# Side-chain swaps in a minibinder against bacterial acyl carrier protein

## The starting interface

The starting design was an 88-residue helical minibinder that lay against a bacterial acyl carrier protein through its first and third helices. Both the structures and the outcomes described here came from a prediction model, with no laboratory measurement behind them.

Target sequence: MGEAGREVGGGGLLHEHGGPSGSVGMGGREMRTAEELKELVRQAVGETLRKKDAVLDQQRLGADLGAESIDRIDLTFRLEEAVGKALEDKILFTEPDPTVAELAERLGRMLEKKE

Starting binder: SRKRLERLLEIIEGLMEKVRDLIKKLNEGEEKGAEEIILVAEETLEIIERLIKNVDPEHKERYLRTFNRIKARFMAAVRRVRRRRRRQ

Structure prediction before any mutation:
């Protein structure tokens, strides 16, 4: 009985702020904060390249993680599925070889373009 | 030769990118021509599959994984399009 006691119930379901937004798996605009985009990209890169350890934001896709052109194709498909929007891979993978953080920044800018 | 292998891999990747573009067109919801887009993508996927059989063992697994992902995405897009058309 000493510590905080038990879980107090489903934290995730108690805060359904959905209303009309949040219809997609990633929800509305705030699901795409810079930190959320970096986490999304880290996971996608780790899955694409089959990394056992956590992928780090400063790692370069090619030089540090070993990504080749086929991996960039696969990664683009993953990211498009995750965000529900077509992406321009030439912008994502503009030279020089991007870091994970740089890729996330490029993704965020692409998603914020409305015009 | 090594040049021949490199060309094969480049052709496969170009065809994969073509399928990606076709999937984008299906997802944009243009209903006219959707079945033509589906037919072209199916033919392209068949070509990719045949070409991958000629890829050397050290590359083949990676290319098969990406191919299977693309095929799954395509099949999901086709199901959405055909479900949508059945309602109208």
């Amino acid at each position: 009985m000493g510590e905080a006691g038990r879980e107090v119930g489903g934290g995730g379901l108690l805060h359904e702020h959905g209303g009309p937004s949040g219809s997609v798996g990633m929800g509305g605009r705030e699901m795409r904060t810079a930190e959320e985009l970096k986490e999304l990209v880290r996971q996608a890169v780790g899955e694409t390249l089959r990394k056992k350890d956590a992928v780090l934001d400063q790692q370069r896709l090619g030089a540090d993680l070993g990504a080749e052109s086929i991996d960039r194709i696969d990664l683009t498909f993953r990211l498009e599925e995750a965000v529900g929007k077509a992406l321009e891979d030439k912008i994502l993978f503009t030279e020089p070889d991007p870091t994970v953080a740089e890729l996330a920044e490029r993704l965020g800018r692409m998603l914020e373009k409305k015009e | 030769s090594r040049k021949r292998l490199e060309r094969l891999l480049e052709i496969i990747e170009g065809l994969m990118e073509k399928v990606r573009d076709l999937i984008k067109k299906l997802n944009e919801g243009e209903e006219k021509g959707a079945e033509e887009i589906i037919l072209v993508a199916e033919e392209t996927l068949e070509i990719i599959e045949r070409l991958i059989k000629n890829v050397d063992p050290e590359h083949k697994e990676r290319y098969l994984r990406t191919f299977n992902r693309i095929k799954a995405r395509f099949m999901a897009a086709v199901r959405r399009v055909r479900r949508r058309r059945r309602r109208q």

Residues below belong to the binder unless assigned to the target. On helix 1, Glu13 and Met16 covered target Ile70, while Arg20 reached target Glu80 and Asp89. On helix 3, Arg62, Thr66 and Arg69 met the acidic target residues Glu68, Asp71 and Asp74, and Ile70 and Arg73 rested on target Phe77. Each design was made from the running best and compared with it.

## Helix 1 and its neighbours

The first design combined Glu17Asp with Asp56Pro. Glu17 had lain against target Ile73, near the like-charged target Asp89, whereas Asp56 sat in a loop without lasting contact. Predicted binding was essentially unchanged, and neither swap was kept. The shorter Asp17 lost target Ile73 but stayed near target Asp89, so any repulsion probably persisted.

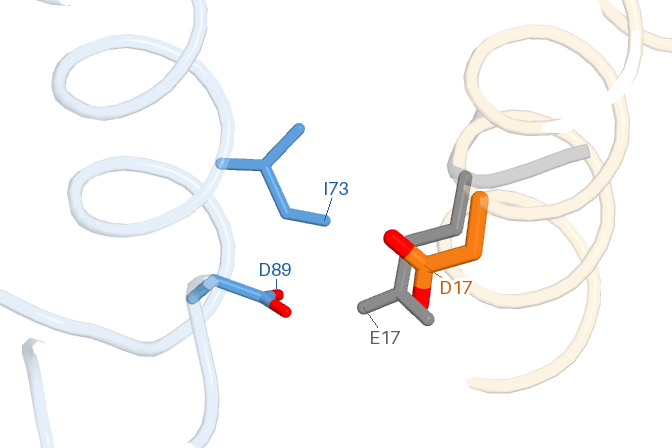
Glu17Asp near target Ile73 and Asp89, with the old side chain in gray, the new one in orange and target residues in blue. Dashes in these pictures mark polar contacts in a single prediction; the text follows the consensus of the predictions, so the two can differ.

Glu13Phe replaced a residue that hydrogen-bonded to target Ser69 and touched target Ile70 and Ile73. The modelled interaction got weaker. Phenylalanine touched the same residues but could not form the hydrogen bond, suggesting that a polar tip mattered here.

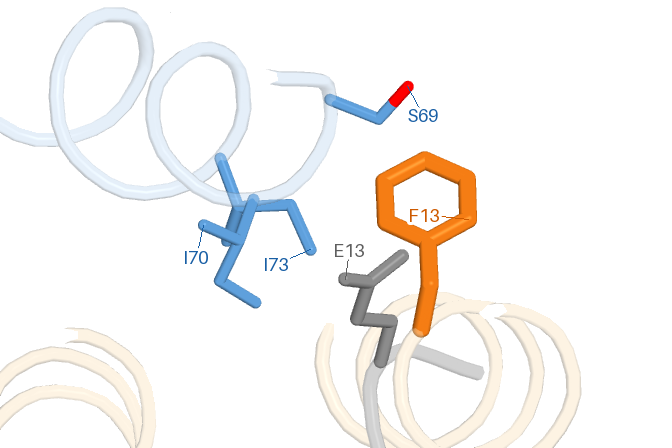
Glu13Phe beside target Ser69, Ile70 and Ile73.

Arg7Met and Arg20Tyr came next. Arg7 made no regular contact, but Arg20 formed salt bridges with target Glu80 and Asp89, hydrogen-bonded to the backbone of target Leu87, and lay against target Thr76 and Phe77. This design was far less likely to bind, by the model. Tyr20 touched target Phe77 and hydrogen-bonded to target Glu80, apparently a poor substitute for a positive charge between acids.

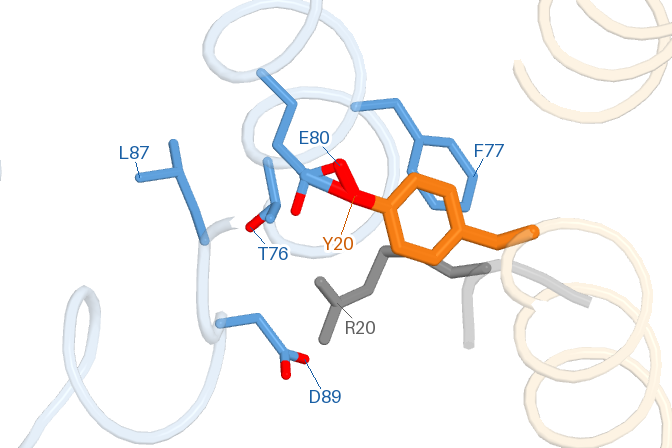
Arg20Tyr among target Thr76, Phe77, Glu80, Leu87 and Asp89.

Arg20Val altered the same salt-bridging residue on its own. Predicted binding was weaker. Valine retained only target Phe77, consistent with a need for both reach and charge at this position.

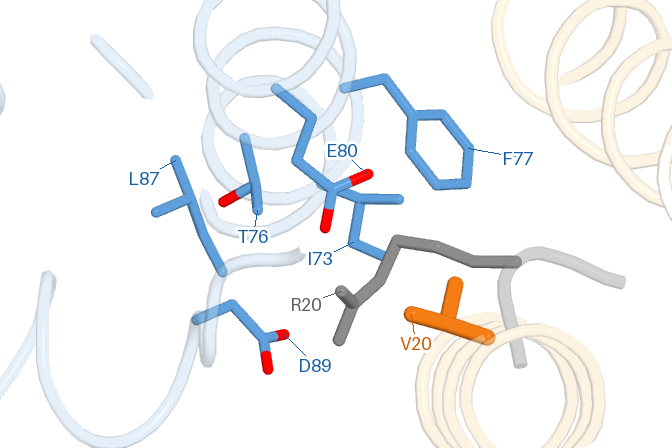
Arg20Val with target Phe77, Glu80, Asp89 and their neighbours.

Arg20Tyr was then joined by Lys18Leu and His59Arg, at positions on helices 1 and 3 that had not engaged the target. The combination was inferior by the score. Leu18 made no contact, Tyr20 hydrogen-bonded to target Glu80, and Arg59 formed a salt bridge with target Glu68. That new pairing may have been outweighed by the loss of the Arg20 salt bridges and the Glu13 hydrogen bond.

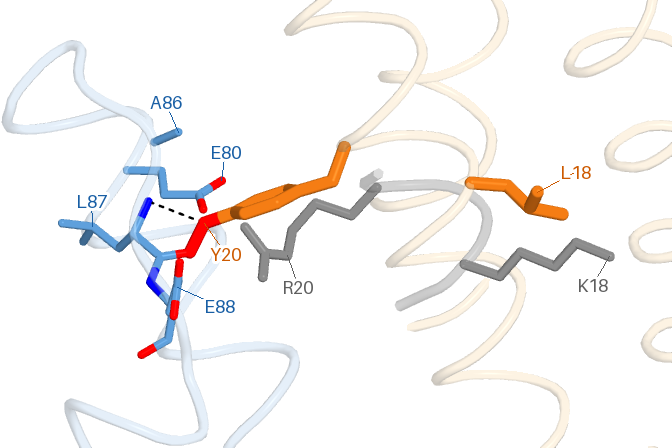
Arg20Tyr and Lys18Leu, with target Glu80, Ala86, Leu87 and Glu88 and the old binder overlaid on the new pose.

## Helix 3 along the target helix

Arg62Leu was paired with Ile70Leu. Arg62 had bridged to target Glu68 and Asp71 while touching target Ile70, and the binder's own Ile70 had rested on target Phe77. The design was predicted to bind much more weakly. Both leucines kept the nonpolar contacts, but the salt bridges went unreplaced. Either that loss or the altered shape at position 70 could have been responsible.

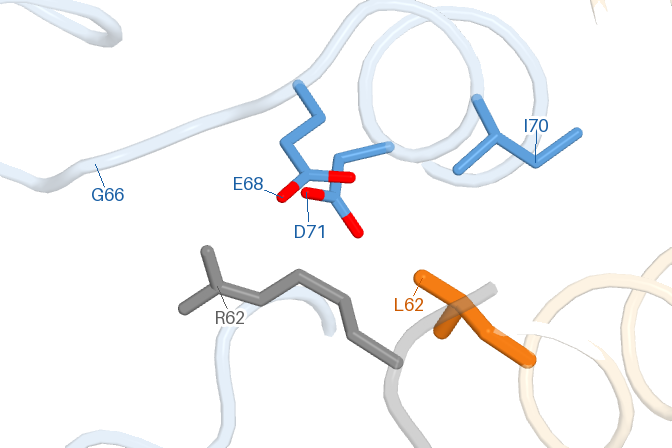
Arg62Leu near target Gly66, Glu68, Ile70 and Asp71.

Another design brought together His59Arg, Arg62Val and Thr66Val. His59 had no stable partner, Arg62 held its salt bridges, and Thr66 touched target Ile70 and hydrogen-bonded to target Asp74. The modelled interaction got stronger, and this became the running best. The pose shifted, with both valines against target Ile70, Arg59 paired with target Glu68, Arg65 with target Asp74, and Glu61 with target Arg50. Compact nonpolar side chains probably suited the centre once other residues supplied the charge pairs, although no swap could be credited individually.

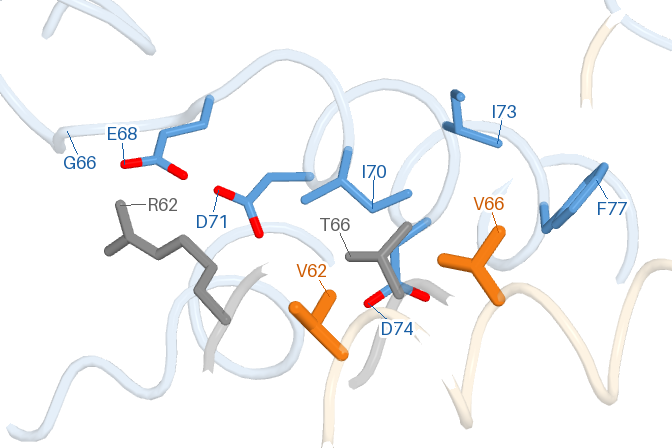
Thr66Val and Arg62Val facing target Glu68, Ile70, Asp71, Ile73, Asp74 and Phe77.

## Helix 1 and outlying positions

Glu17Asp was now made alone, in a pose where Glu17 only grazed target Lys90. The design was more likely to bind, by the model, and took over as the running best. Asp17 formed a salt bridge with target Lys90. The same swap had accompanied no gain in the first design, so its value probably depended on the shifted pose.

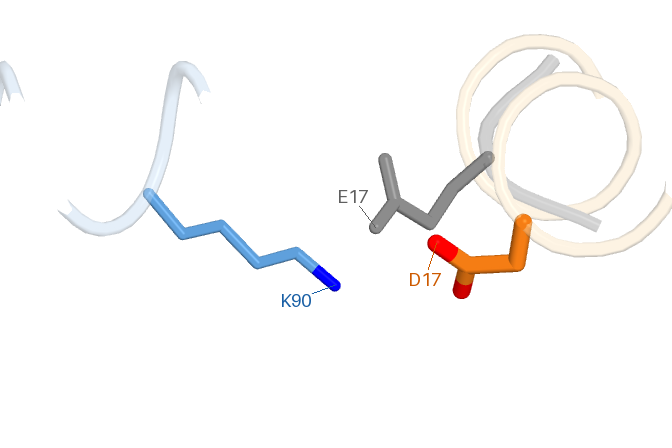
Glu17Asp beside target Lys90, with the old binder overlaid on the new pose.

Arg20Tyr was also made alone, replacing an arginine that now paired with target Asp89. Predicted binding was much weaker. Tyrosine found no lasting contact, strengthening the inference that this site needed a long, positive side chain.

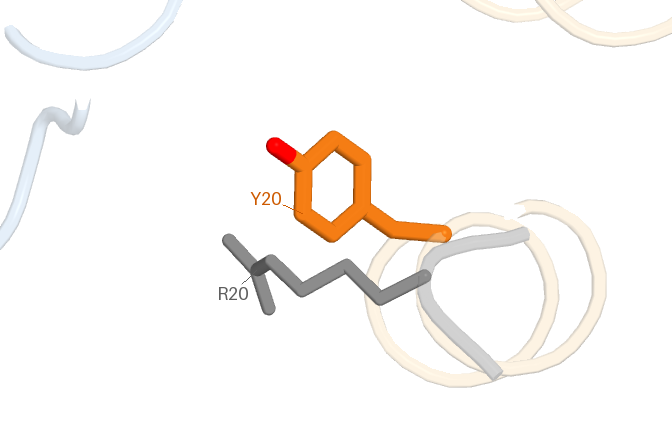
Arg20Tyr, with the old binder overlaid on the new pose and no target residue near enough to draw.

Leu9Asp and Lys24Arg changed helix 1 residues that lacked persistent contacts. The pair was predicted to bind more weakly. Arg24 remained free, while Asp9 came close to target Glu68, where repulsion between acids may have contributed.

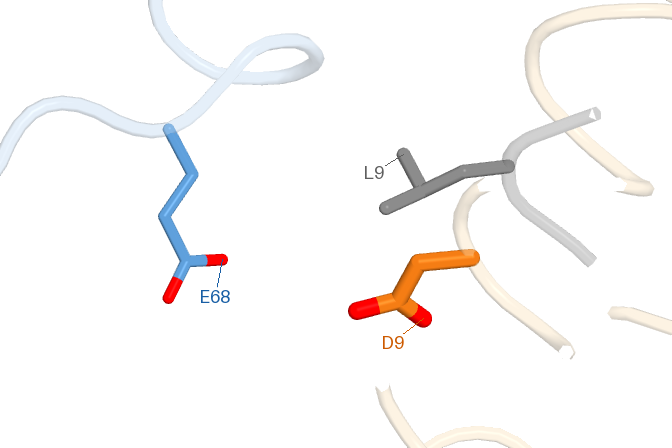
Leu9Asp near target Glu68, with the old binder overlaid on the new pose.

Leu9Asp was next combined with Gly33Gln in a loop and Arg50Glu on helix 2, none of the original residues having engaged the target. The design was about level by the score and was not retained. Only Asp9 made contact, this time with target Ser69, and Arg20 gained a salt bridge with target Glu88. An acid at position 9 thus seemed tolerable when it avoided target Glu68.

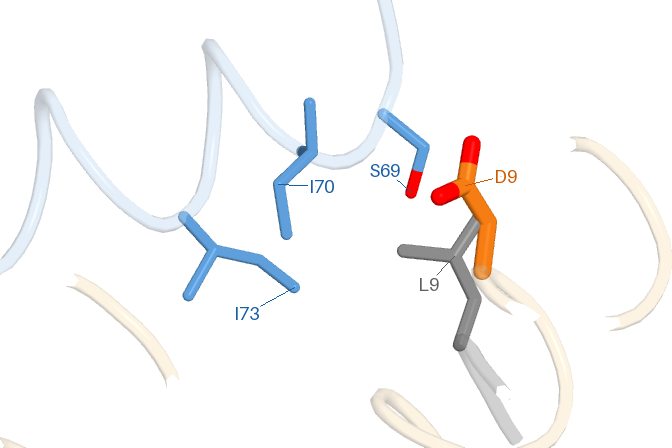
Leu9Asp with target Ser69, Ile70 and Ile73.

Leu9Asp with Arg20Tyr replaced both the unengaged leucine and the partner of target Asp89. The modelled interaction got far weaker. Asp9 again approached target Glu68, and Tyr20 hydrogen-bonded to the backbone of target Leu87 in place of the salt bridge. Given its effect alone, Arg20Tyr could have accounted for the decline.

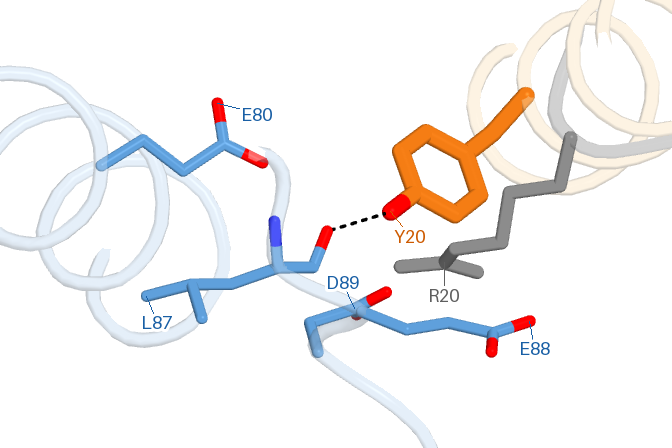
Arg20Tyr near target Glu80, Leu87, Glu88 and Asp89, with the old binder overlaid on the new pose.

Leu9Gln, Thr44Lys and Arg73Lys followed. Of the old residues, only Arg73 had been engaged, lying on target Phe77 and pairing with target Glu80. Predicted binding hardly moved, and the running best stood. Lys73 preserved both interactions, and Lys44 made none. Gln9 hydrogen-bonded to target Glu68 and touched target Ser69 and Ile70, but Arg69 lost its bridge to target Asp74, so gains and losses may have cancelled.

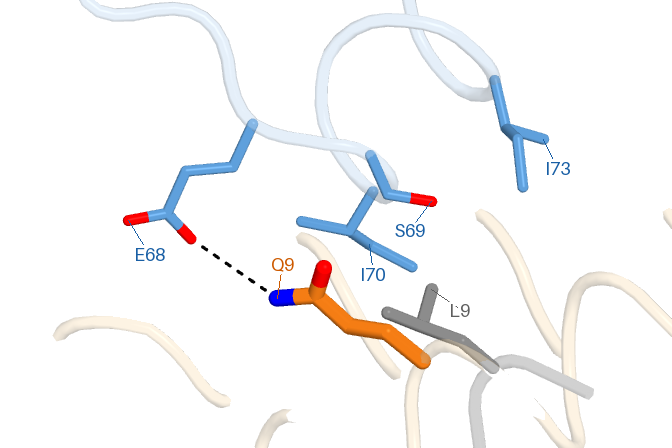
Leu9Gln beside target Glu68, Ser69, Ile70 and Ile73.

## The face around target Asp74 and Phe77

Asp17Glu was combined with Val66Phe. Asp17 had paired with target Lys90, and Val66 had nestled among target Ile70, Ile73, Asp74 and Phe77. The result was markedly inferior by the score. Glu17 lost target Lys90 and sat near target Asp89, Phe66 kept the valine's neighbours, and Arg65 lost its bridge to target Asp74. The bulky ring may have disturbed the fit, although undoing Glu17Asp probably also contributed.

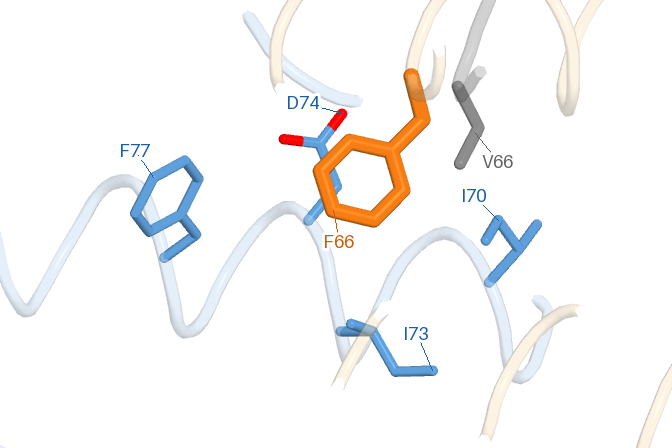
Val66Phe among target Ile70, Ile73, Asp74 and Phe77, with the old binder overlaid on the new pose.

Arg59Lys and Arg69Glu were made together. Arg59 had paired with target Glu68, while Arg69 had bridged to target Asp74 and Glu81, touched target Phe77 and lain near the like-charged target Arg78. The design was about as likely to bind, by the model, and was set aside. Lys59 kept its salt bridge, and Glu69 stayed on target Phe77, now near the like-charged target Glu81. Tolerance of this charge reversal suggested that the Arg69 salt bridges offered little net benefit.

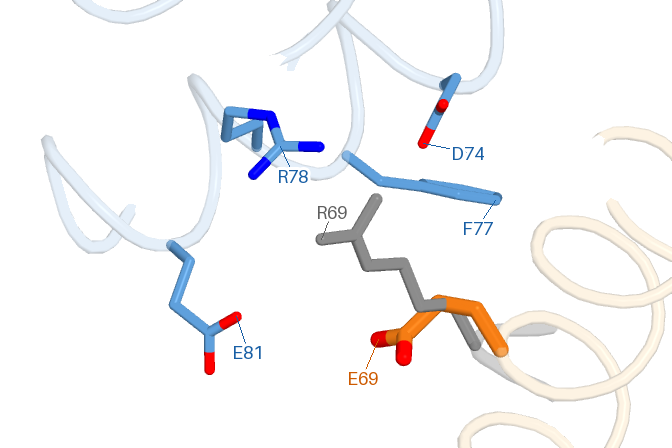
Arg69Glu with target Asp74, Phe77, Arg78 and Glu81.

Arg65Glu accompanied Ile70Leu. Arg65 had paired with target Asp74, close to target Arg78, and Ile70 had lain on target Phe77. Predicted binding was far weaker. Glu65 paired instead with target Arg50, which Glu61 lost, and Leu70 still touched target Phe77. Both designs containing Ile70Leu had now fared badly, implicating the leucine's shape, but losing the bridge to target Asp74 was also a plausible cause.

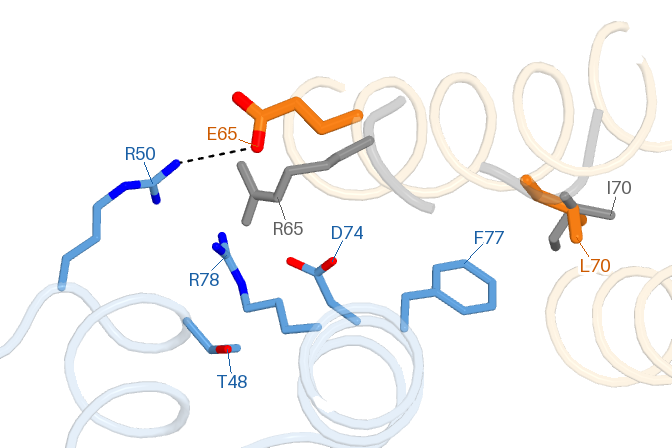
Arg65Glu and Ile70Leu with target Thr48, Arg50, Asp74, Phe77 and Arg78.

Met75Arg changed a helix 3 residue that did not engage the target. The modelled interaction stayed much the same, and the swap was dropped. The arginine likewise found no partner, which probably explained its lack of effect.

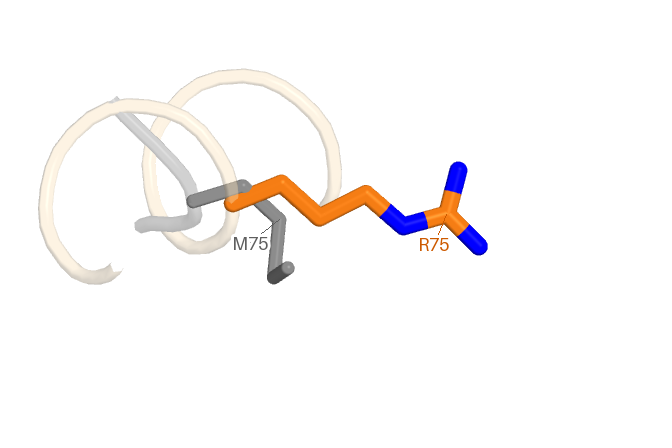
Arg75 in place of Met75, with no target residue near enough to draw.

Arg69Val and Arg73Lys replaced arginines that both touched target Phe77. Arg69 had also paired with target Asp74 and Glu81 near target Arg78, and Arg73 with target Glu80. This design was predicted to bind more tightly and became the running best. Lys73 kept its contacts, Val69 touched only target Phe77, and Arg20 also settled against that ring. Valine plausibly covered the ring without the like-charge neighbour that arginine and glutamate each encountered, though neither swap was tested alone.

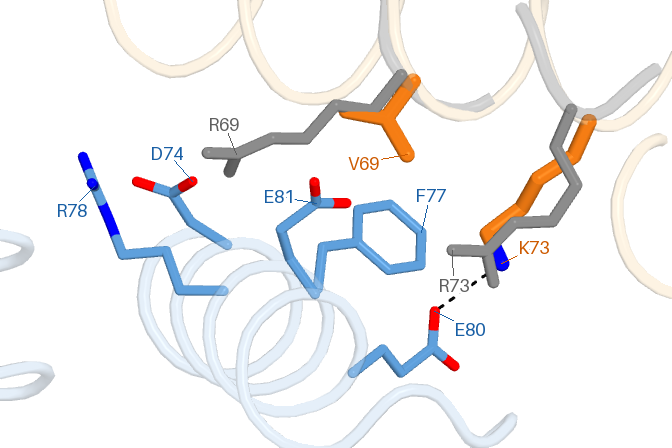
Arg69Val and Arg73Lys near target Asp74, Phe77, Arg78, Glu80 and Glu81.

Tyr63Phe removed the hydroxyl from a ring that lay against target Ile70. Predicted binding was comparable, so tyrosine was retained. Phenylalanine made the same contact, suggesting that the hydroxyl contributed little.

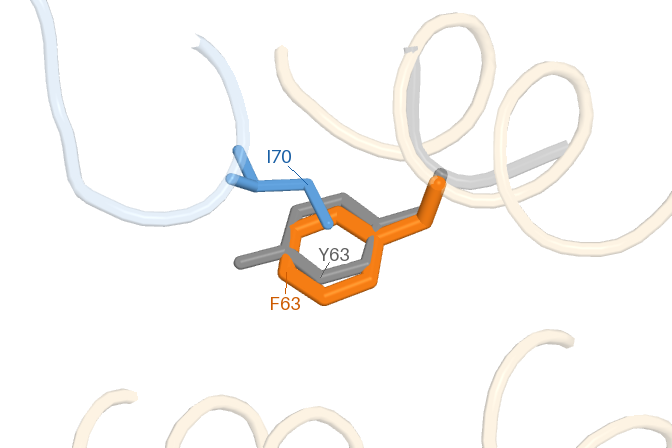
Tyr63Phe against target Ile70.

## The interface as a whole

The best design overall carried Glu17Asp, His59Arg, Arg62Val, Thr66Val, Arg69Val and Arg73Lys. It was far superior to the starting design by the score, and its interface was predicted with confidence.

Final binder: SRKRLERLLEIIEGLMDKVRDLIKKLNEGEEKGAEEIILVAEETLEIIERLIKNVDPERKEVYLRVFNVIKAKFMAAVRRVRRRRRRQ

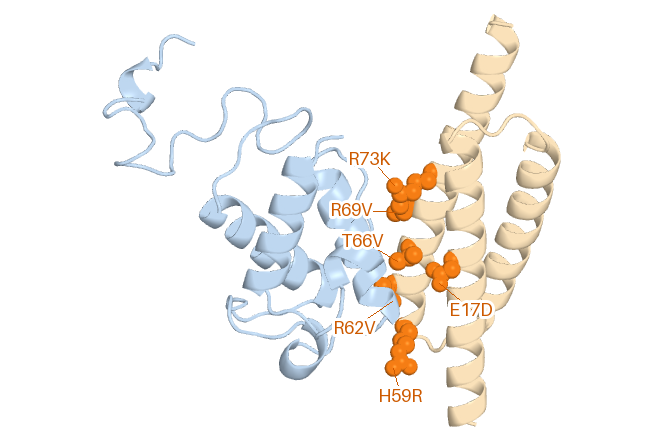
The final complex, with the target in pale blue, the binder in pale orange and side chains that differ from the start as orange spheres.

The predictions favored a nonpolar centre over target Ile70, Ile73 and Phe77. Compact valines at positions 62, 66 and 69 supplied it, together with Met16, Ile70 and an aromatic ring at position 63. Around this centre, they favored positive side chains directed at the target's acids: Arg20 at Asp89, arginine or lysine at position 59 at Glu68, Arg65 at Asp74, and lysine or arginine at position 73 at Glu80. A hydrogen-bonding residue at position 13 suited target Ser69. Aspartate was preferred at position 17 in the shifted pose, although its bridge to target Lys90 was not among the final model's contacts.

The clearest changes to avoid were tyrosine or valine at position 20 and phenylalanine at position 13. Phe66, Leu70, Leu62, Glu65 and an Asp9 lying near target Glu68 also accompanied weaker predicted binding, but only in combination with other swaps, so the model's evidence against each was less direct.